Mutating a nanobody against a Bacteroidota nucleotidyltransferase domain

The target is a nucleotidyltransferase domain-containing protein from Bacteroidota: MENTLNSLISSLKLLSNNKCYLFGSIIDENRNLKNDIDILILYKNENEPKIIREKLDQILILFPIHIIFLTYEEEDELNFIQRVNAVLI

The starting nanobody, numbered sequentially along its chain: DVQLVESGGGLVQAGGSLGLSCAASGTISSIHVMGWYRQAPGKQREMVATSLYSGGTVYADSAKGRFTISRDNAKNTVYLQMNSLKPEDTAVYYCNYLQIEGGSGYGDYWGQGTQVTVSS

Modelled complex:
């Protein structure tokens, strides 16, 4: 888990046009390697989710990582970050 | 569409307990967040607790240690057990169901609310 998480965070930090957040059980003090990693990625262009998944492909097959994509406008409407207490990467 | 049916509210004395339930029916997605919000008179609606499809939970600071959210995935039902209730917990409690449809769509559904009143 820790090596996979570090690799994921490093890859996500390279996405200069996207704000990325962790949420769910991974931000719990009692992390478990069986727990999924939950990621929120904010984006603008419709093709970004496919491109981002392709960039992350080798990490995504190693561990159960769930990625939620919202546009910035959708997040403004939903306040998903506040709903799940997501943490900026 | 998703329909939500809330139950379990009522009147209780300070220090008491209540359990809320919320059953979701209709088109249920594999990626969703269910939760409980509350709104006291003259205040904005606030999150109390959420349950993620992946098993994680999030609690507001005011709920930590006193409230427990749980779910029964077979029934698409989420529960809120509220213990050590205080008068400031008095509010209308709303069930929320947010489903995410992959990179382009979402559904945000709300129950009609159930009144919880905590007397001193």
């Amino acid at each position: 888990m820790e090596n996979t998480l570090n690799s994921l965070i490093s890859s996500l930090k390279l996405l200069s046009n996207n704000k990325c957040y962790l949420f769910g059980s991974i931000i719990d003090e009692n992390r478990n390697l069986k727990n999924d990693i939950d990621i929120l990625i904010l984006y603008k262009n419709e093709n970004e989710p496919k491109i981002i998944r392709e960039k992350l492909d080798q990490i995504l097959i190693l561990f159960p990582i769930h990625i939620i994509f919202l546009t910035y406008e959708e997040e403004d409407e939903l306040n998903f970050i506040q709903r799940v207490n997501a943490v900026l990467i | 569409d998703v329909q939500l049916v809330e139950s379990g509210g009522g009147l209780v004395q300070a220090g008491g307990s209540l359990g809320l339930s919320c059953a979701a029916s209709g088109t249920i997605s594999s990626i969703h967040v269910m939760g409980w919000y509350r709104q006291a008179p003259g205040k904005q609606r606030e999150m109390v607790a959420t349950s993620l499809y992946s098993g994680g939970t999030v609690y507001a600071d005011s709920a930590k240690g006193r409230f427990t959210i749980s779910r029964d995935n077979a029934k698409n039902t989420v529960y809120l057990q509220m213990n050590s209730l205080k008068p400031e917990d008095t509010a209308v409690y709303y069930c929320n169901y947010l489903q995410i449809e992959g990179g382009s769509g979402y559904g945000d559904y709300w129950g009609q609310g159930t009144q919880v009143t905590v007397s001193s």

All structures and outcomes here were computed, so they are predictions of binding and not measurements.

The first variant was G103→L in the nanobody's CDR3, where glycine grazed the target's Y43, P49 and F69. Predicted affinity was about the same, and the starting design stayed. Leucine rested against the target's P49, a contact that apparently offered little net gain.

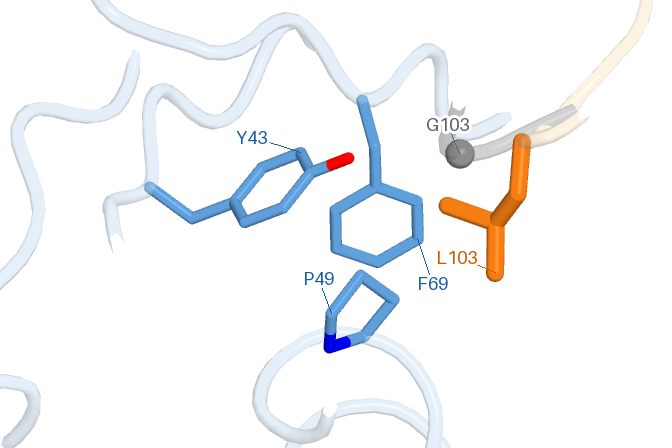
G103→L beside the target's Y43, P49 and F69, with the old side chain gray, the new one orange and target residues blue. Each close-up shows one of several predicted models, with close polar atoms joined by dashes; some don't hold up in repeat predictions, and the text doesn't count them.

L98→P + I100→V changed two hydrophobic CDR3 residues. L98 lay against the target's L78, F80 and R83, and I100 against its I68. Predicted affinity was lower, and the pair was dropped. The model could not place this variant reliably. Both replacements are smaller, and proline also restricts the backbone, so either could have been responsible.

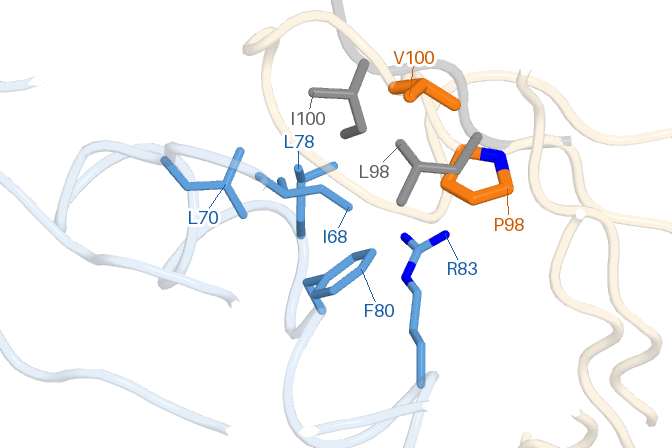
L98→P + I100→V laid onto the earlier design's pose, with the target's I68, L70, L78, F80 and R83.

G56→T + G102→D replaced a CDR2 glycine that brushed the target's S25 and a CDR3 glycine that brushed its F69. Predicted affinity was higher, making this the best design so far. T56 settled against the target's G24 and D102 formed a salt bridge with its R53, although the nanobody's S54 lost a hydrogen bond to the target's D38. The charge pair is a plausible explanation, but neither mutation was tested alone.

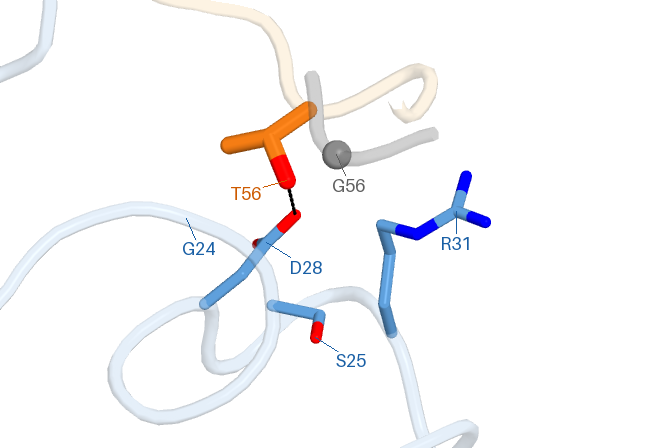
G56→T with the target's G24, S25, D28 and R31.

Y106→F removed the hydroxyl from a CDR3 tyrosine that leaned on the target's E74 and L78 and hydrogen-bonded to its E77. This gave lower predicted affinity and was not kept. The ring still met E74 and L78, but the hydrogen bond was gone, as was the contact between the nanobody's V33 and the target's V84. The hydroxyl probably suits this acidic stretch of helix.

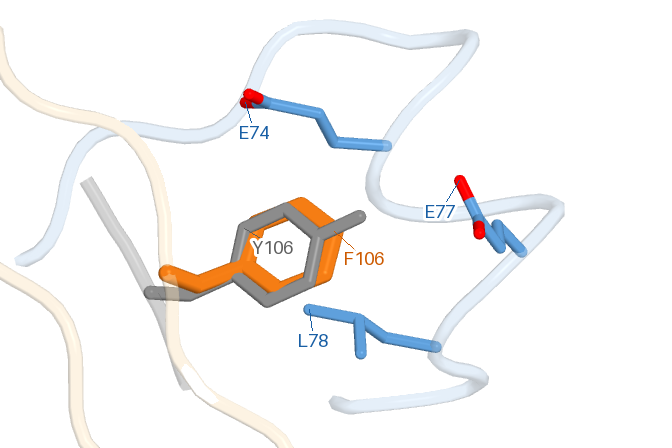
Y106→F with the target's E74, E77 and L78.

Next came N96→D + I100→L + E101→S, all in CDR3. N96 hydrogen-bonded to the target's R83, I100 by now touched its I68, L70 and F80, and E101 had no consistent partner. Predicted affinity came out higher, and all three were carried forward. D96 made a salt bridge with R83, L100 retained I68 and F80, and S101 skimmed the target's I67 and I68. The nanobody's Y37 gained a hydrogen bond to R83 and its T50 nestled against that arginine, while its V33 lost the target's V84. Better engagement of R83 may have driven the gain, though the mutations cannot be separated.

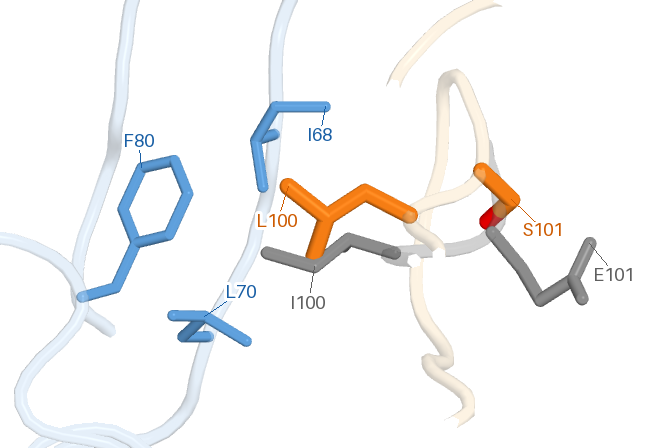
I100→L + E101→S with the target's I68, L70 and F80.

L100→Q put an amide in place of the leucine touching the target's I68 and F80. Predicted affinity was far lower, so leucine stayed. No dependable binding arrangement emerged. A polar group likely fits poorly between these greasy side chains, which cannot replace its hydrogen bonds to water.

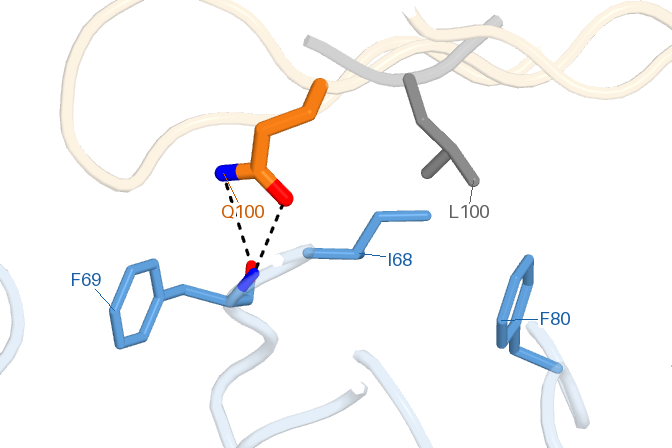
L100→Q with the target's I68, F69 and F80.

L98→F enlarged the side chain that sat against the target's L78, F80 and R83. The variant had much lower predicted affinity and was discarded. Its position on the target was uncertain. Since phenylalanine is also hydrophobic, the likely problem was a rigid ring in a space shaped for leucine.

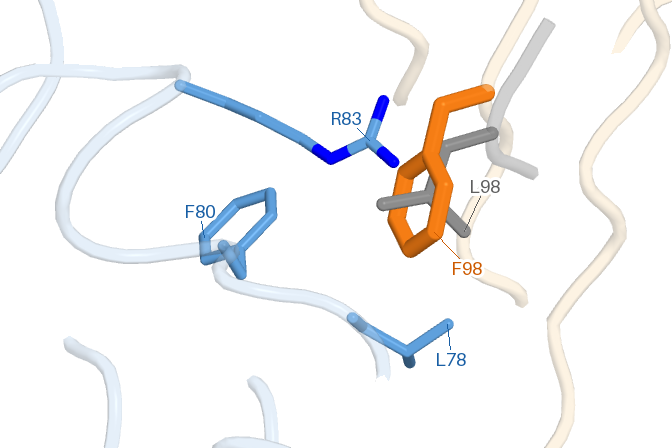
L98→F with the target's L78, F80 and R83.

L100→G removed the side chain contacting the target's I68 and F80. Again predicted affinity was far lower, and the mutation was rejected. The model found no convincing complex. Together with the glutamine result, this suggests that the position needs nonpolar bulk, although glycine may also have loosened the loop.

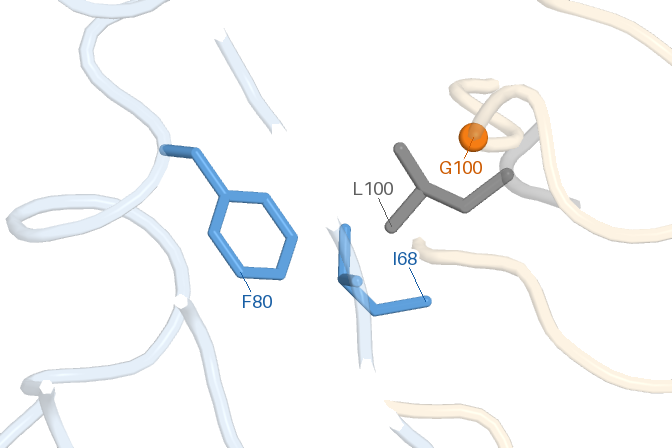
L100→G laid onto the earlier design's pose, with the target's I68 and F80.

Y106→G deleted the ring, which in the best design so far lay along the target's E74 and L78 without the earlier bond to E77. Much lower predicted affinity ruled it out, and the binding geometry was unresolved. Phenylalanine had cost less in an earlier background, suggesting that the ring mattered more than its hydroxyl.

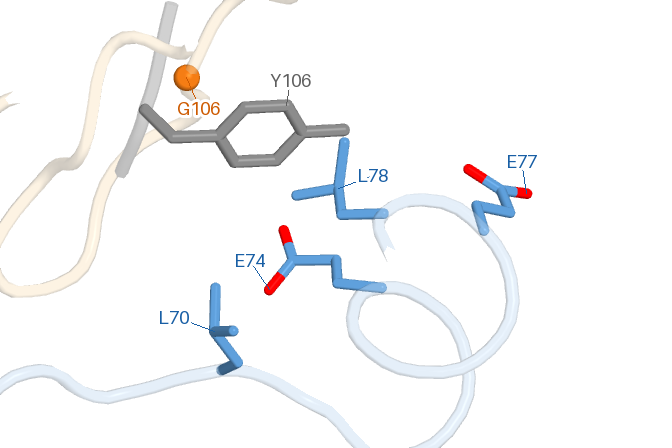
Y106→G with the target's L70, E74, E77 and L78.

L52→F + L100→F + Y106→R altered the CDR2 leucine touching the target's F23, the CDR3 leucine touching its I68 and F80, and the tyrosine on its E74 and L78. Predicted affinity was far lower, and none was retained. There was no trustworthy structure to inspect. Arginine might seem a match for the nearby glutamates, but any benefit could have been outweighed by losing the tyrosine ring or crowding either leucine site.

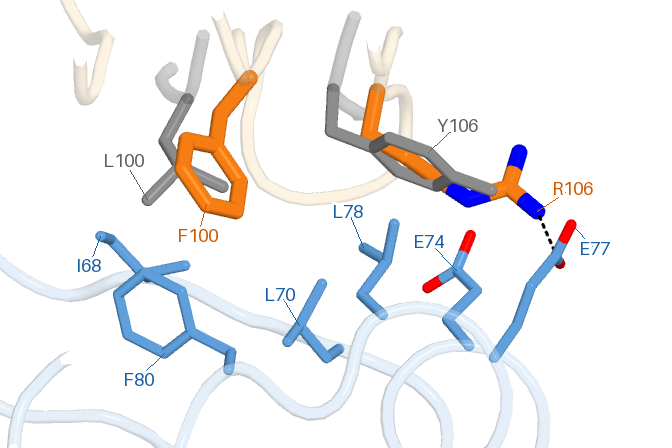
L100→F + Y106→R with the target's I68, L70, E74, E77, L78 and F80.

Y106→S swapped the tyrosine on the target's E74 and L78 for a small side chain that also carries a hydroxyl. With far lower predicted affinity, it was set aside. The model could not settle on a placement. Serine presumably has neither the reach nor the flat surface to cover this helix.

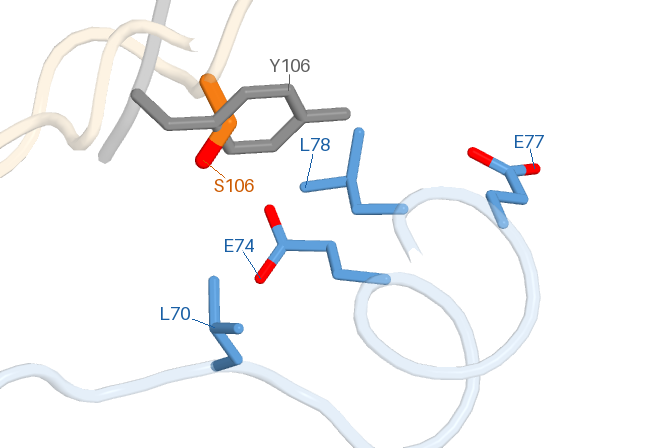
Y106→S with the target's L70, E74, E77 and L78.

In CDR2, Y53→V replaced a tyrosine that hydrogen-bonded to the target's D38 and H66. Predicted affinity was much lower, so tyrosine remained. The modelled complex was unreliable, but valine is short and has no polar group to offer these strand residues, which could explain the loss.

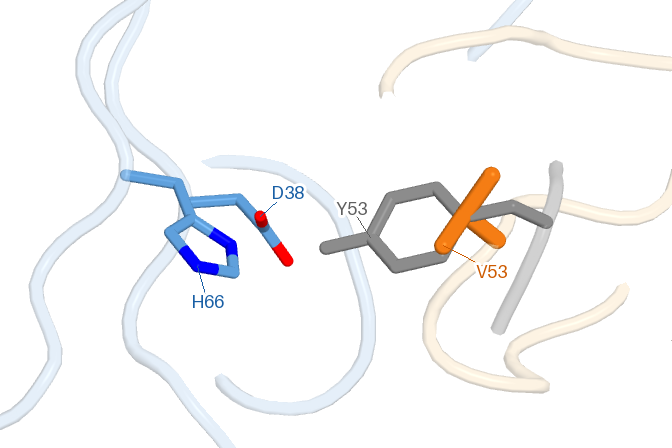
Y53→V with the target's D38 and H66.

S54→D + D108→E involved a CDR2 serine that only grazed the target's S25 and a CDR3 aspartate that touched its L78 and formed a salt bridge with its R83. Higher predicted affinity made this the best design so far. D54 hydrogen-bonded to the backbone of S25, and its own backbone bonded to the target's R31. E108 kept the salt bridge but left L78, and the nanobody's T56 lost a hydrogen bond to the target's D28. The new bonds may have offset placing D54 near the target's similarly charged D38, though the longer E108 could also have helped.

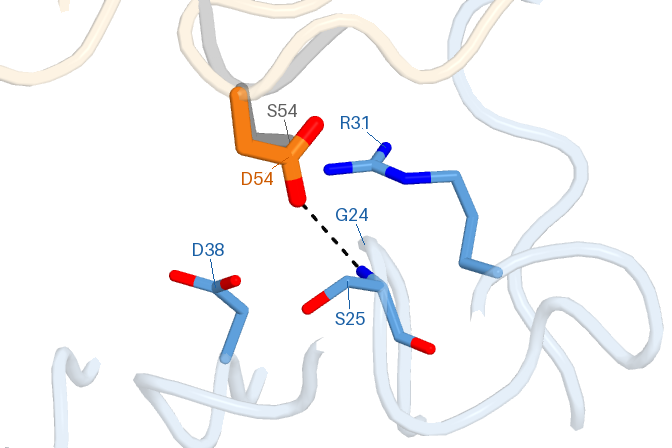
S54→D with the target's G24, S25, R31 and D38.

Y53→F + S101→G + G103→L spanned two loops. Y53 hydrogen-bonded to the target's D38 and H66, S101 skimmed its I67 and I68, and G103 now made backbone-to-backbone hydrogen bonds with its I67 and F69. Predicted affinity was far lower, and the set was dropped. F53 hardly reached its partners, G101 had no steady contact, and L103 touched the target's P49 and F69 without the backbone bonds. The nanobody's D102 also lost a bond to the I67 backbone. New contacts from its L52, T56 and Y106 evidently did not compensate. Losing the Y53 hydroxyl and disturbing the backbone pairing are both plausible causes, even though G103→L had been neutral in the starting design.

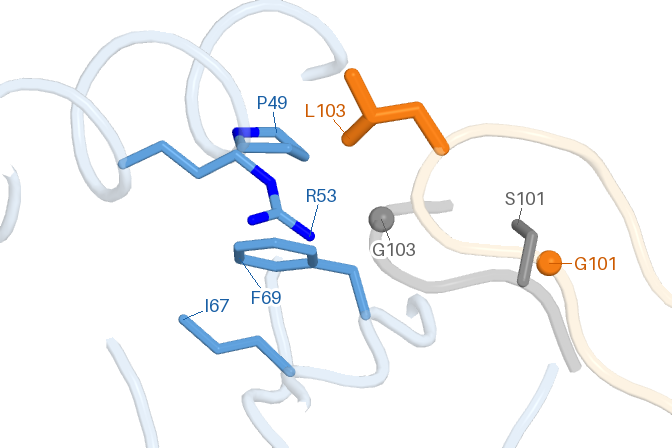
S101→G + G103→L with the target's P49, R53, I67 and F69.

D54→Y + L100→Y replaced the aspartate bonded to the target's S25 and R31 and the leucine against its I68 and F80. The result was much lower predicted affinity, so neither was kept. Y54 lay against the target's D36 and hydrogen-bonded to it, and Y100 still met I68 and F80. Despite some other new contacts, the nanobody's Y53 lost its bonds to the target's D38 and H66, and its I31 lost I68. One or both rings may have pushed these neighbors out of position.

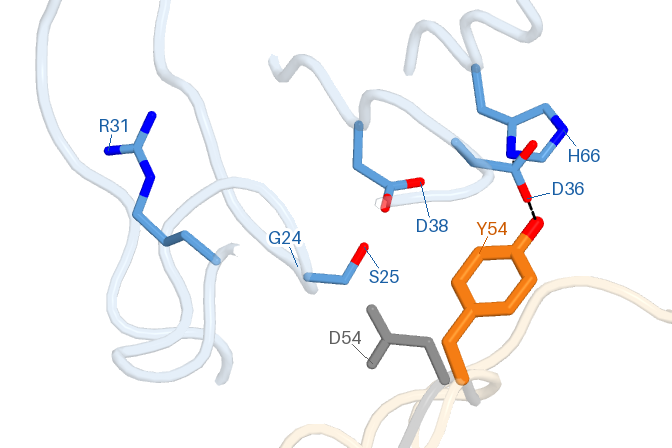
D54→Y with the target's G24, S25, R31, D36, D38 and H66.

S104→R lengthened a CDR3 residue that made only glancing contact with the target's Y43 and F69. Predicted affinity was higher, and this became the best design so far. Arginine hydrogen-bonded to the target's Y43 and lay against both Y43 and P49. Its long stem and polar tip likely reached a surface that serine could not use.

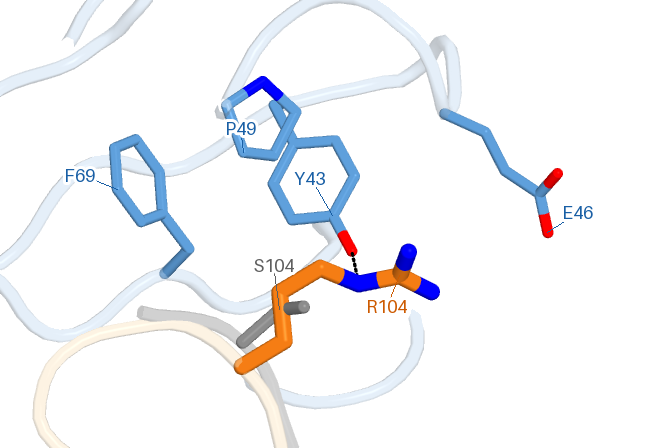
S104→R with the target's Y43, E46, P49 and F69.

L98→N + S101→Q changed the leucine against the target's L78, F80 and R83 and the serine that brushed its I67 and I68. Far lower predicted affinity left the best design so far unchanged. No clear binding mode was found. A polar asparagine at a largely hydrophobic site is the likelier cause, but the larger glutamine cannot be excluded.

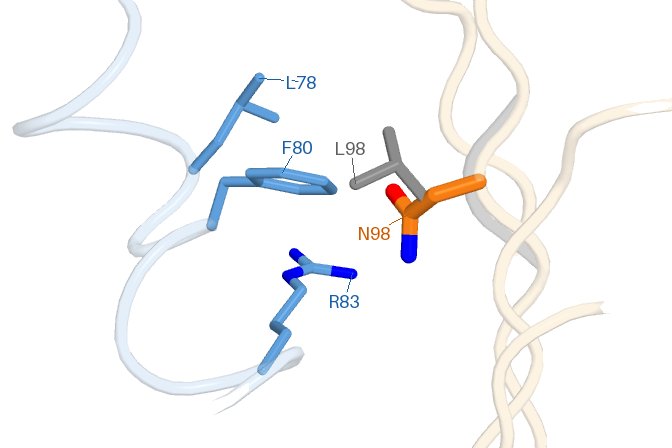
L98→N laid onto the earlier design's pose, with the target's L78, F80 and R83.

D54→N + T56→L returned to CDR2, where D54 bonded to the backbone of the target's S25, close to its D38, and T56 rested on its G24. This pair had lower predicted affinity and was not adopted. N54 only brushed G24 and S25, while L56 still touched G24. The lost hydrogen bond may have been worth more than relief from charge repulsion, although leucine's effect was not isolated.

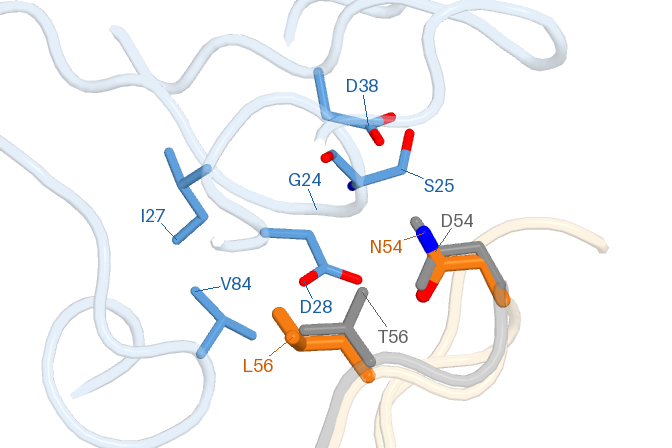
D54→N + T56→L with the target's G24, S25, I27, D28, D38 and V84.

S29→G changed a CDR1 serine with no consistent target contact. Predicted affinity was higher, and the mutation was kept. Glycine had no steady partner either, so the contacts do not explain the gain.

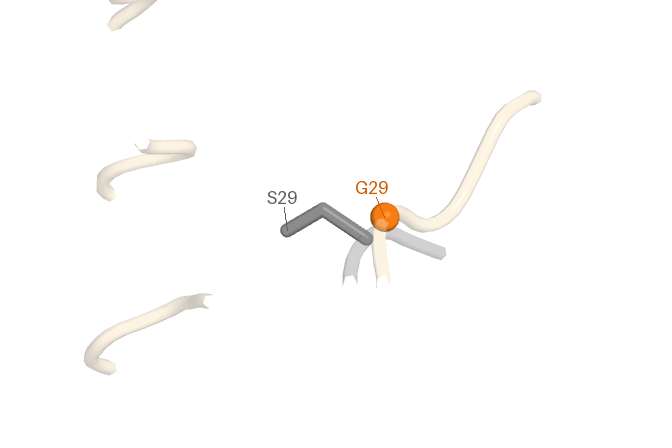
S29→G, with no target residue close enough to be drawn.

The overall best design carried S29→G + S54→D + G56→T + N96→D + I100→L + E101→S + G102→D + S104→R + D108→E. It had far higher predicted affinity than the start and a confidently modelled interface.

Its sequence: DVQLVESGGGLVQAGGSLGLSCAASGTIGSIHVMGWYRQAPGKQREMVATSLYDGTTVYADSAKGRFTISRDNAKNTVYLQMNSLKPEDTAVYYCDYLQLSDGRGYGEYWGQGTQVTVSS

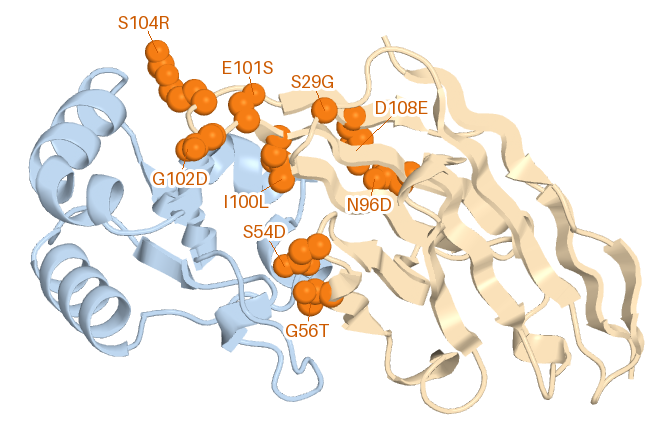
The whole final complex, with the target pale blue, the nanobody pale orange and side chains that differ from the start as orange spheres.

Against this target, the predictions favor leucine-sized aliphatic side chains at nanobody positions 98 and 100, covering the target's L78, F80 and I68. They favor tyrosine at 106, along the target's E74 and L78, and at 53, where it hydrogen-bonds to the target's D38 and H66. The nanobody's I31, L52 and V58 add nonpolar contacts with the target's I68, F23 and V84, respectively.

Around that core, the favored design sets acidic residues at 96 and 108 against the target's R83 and another at 102 against its R53, with D54 bonding to the target's S25 backbone. Those all arrived in combinations, so their individual value is less certain than that of arginine at 104, which reaches the target's Y43 and P49. Glycine at 103 accompanies backbone pairing with the target's I67 and F69, and glycine at 29 is favored for unclear reasons. The predictions argue against a ring at 98, a polar or missing side chain at 100, shrinking either tyrosine, and added bulk that costs Y53 its hydrogen bonds.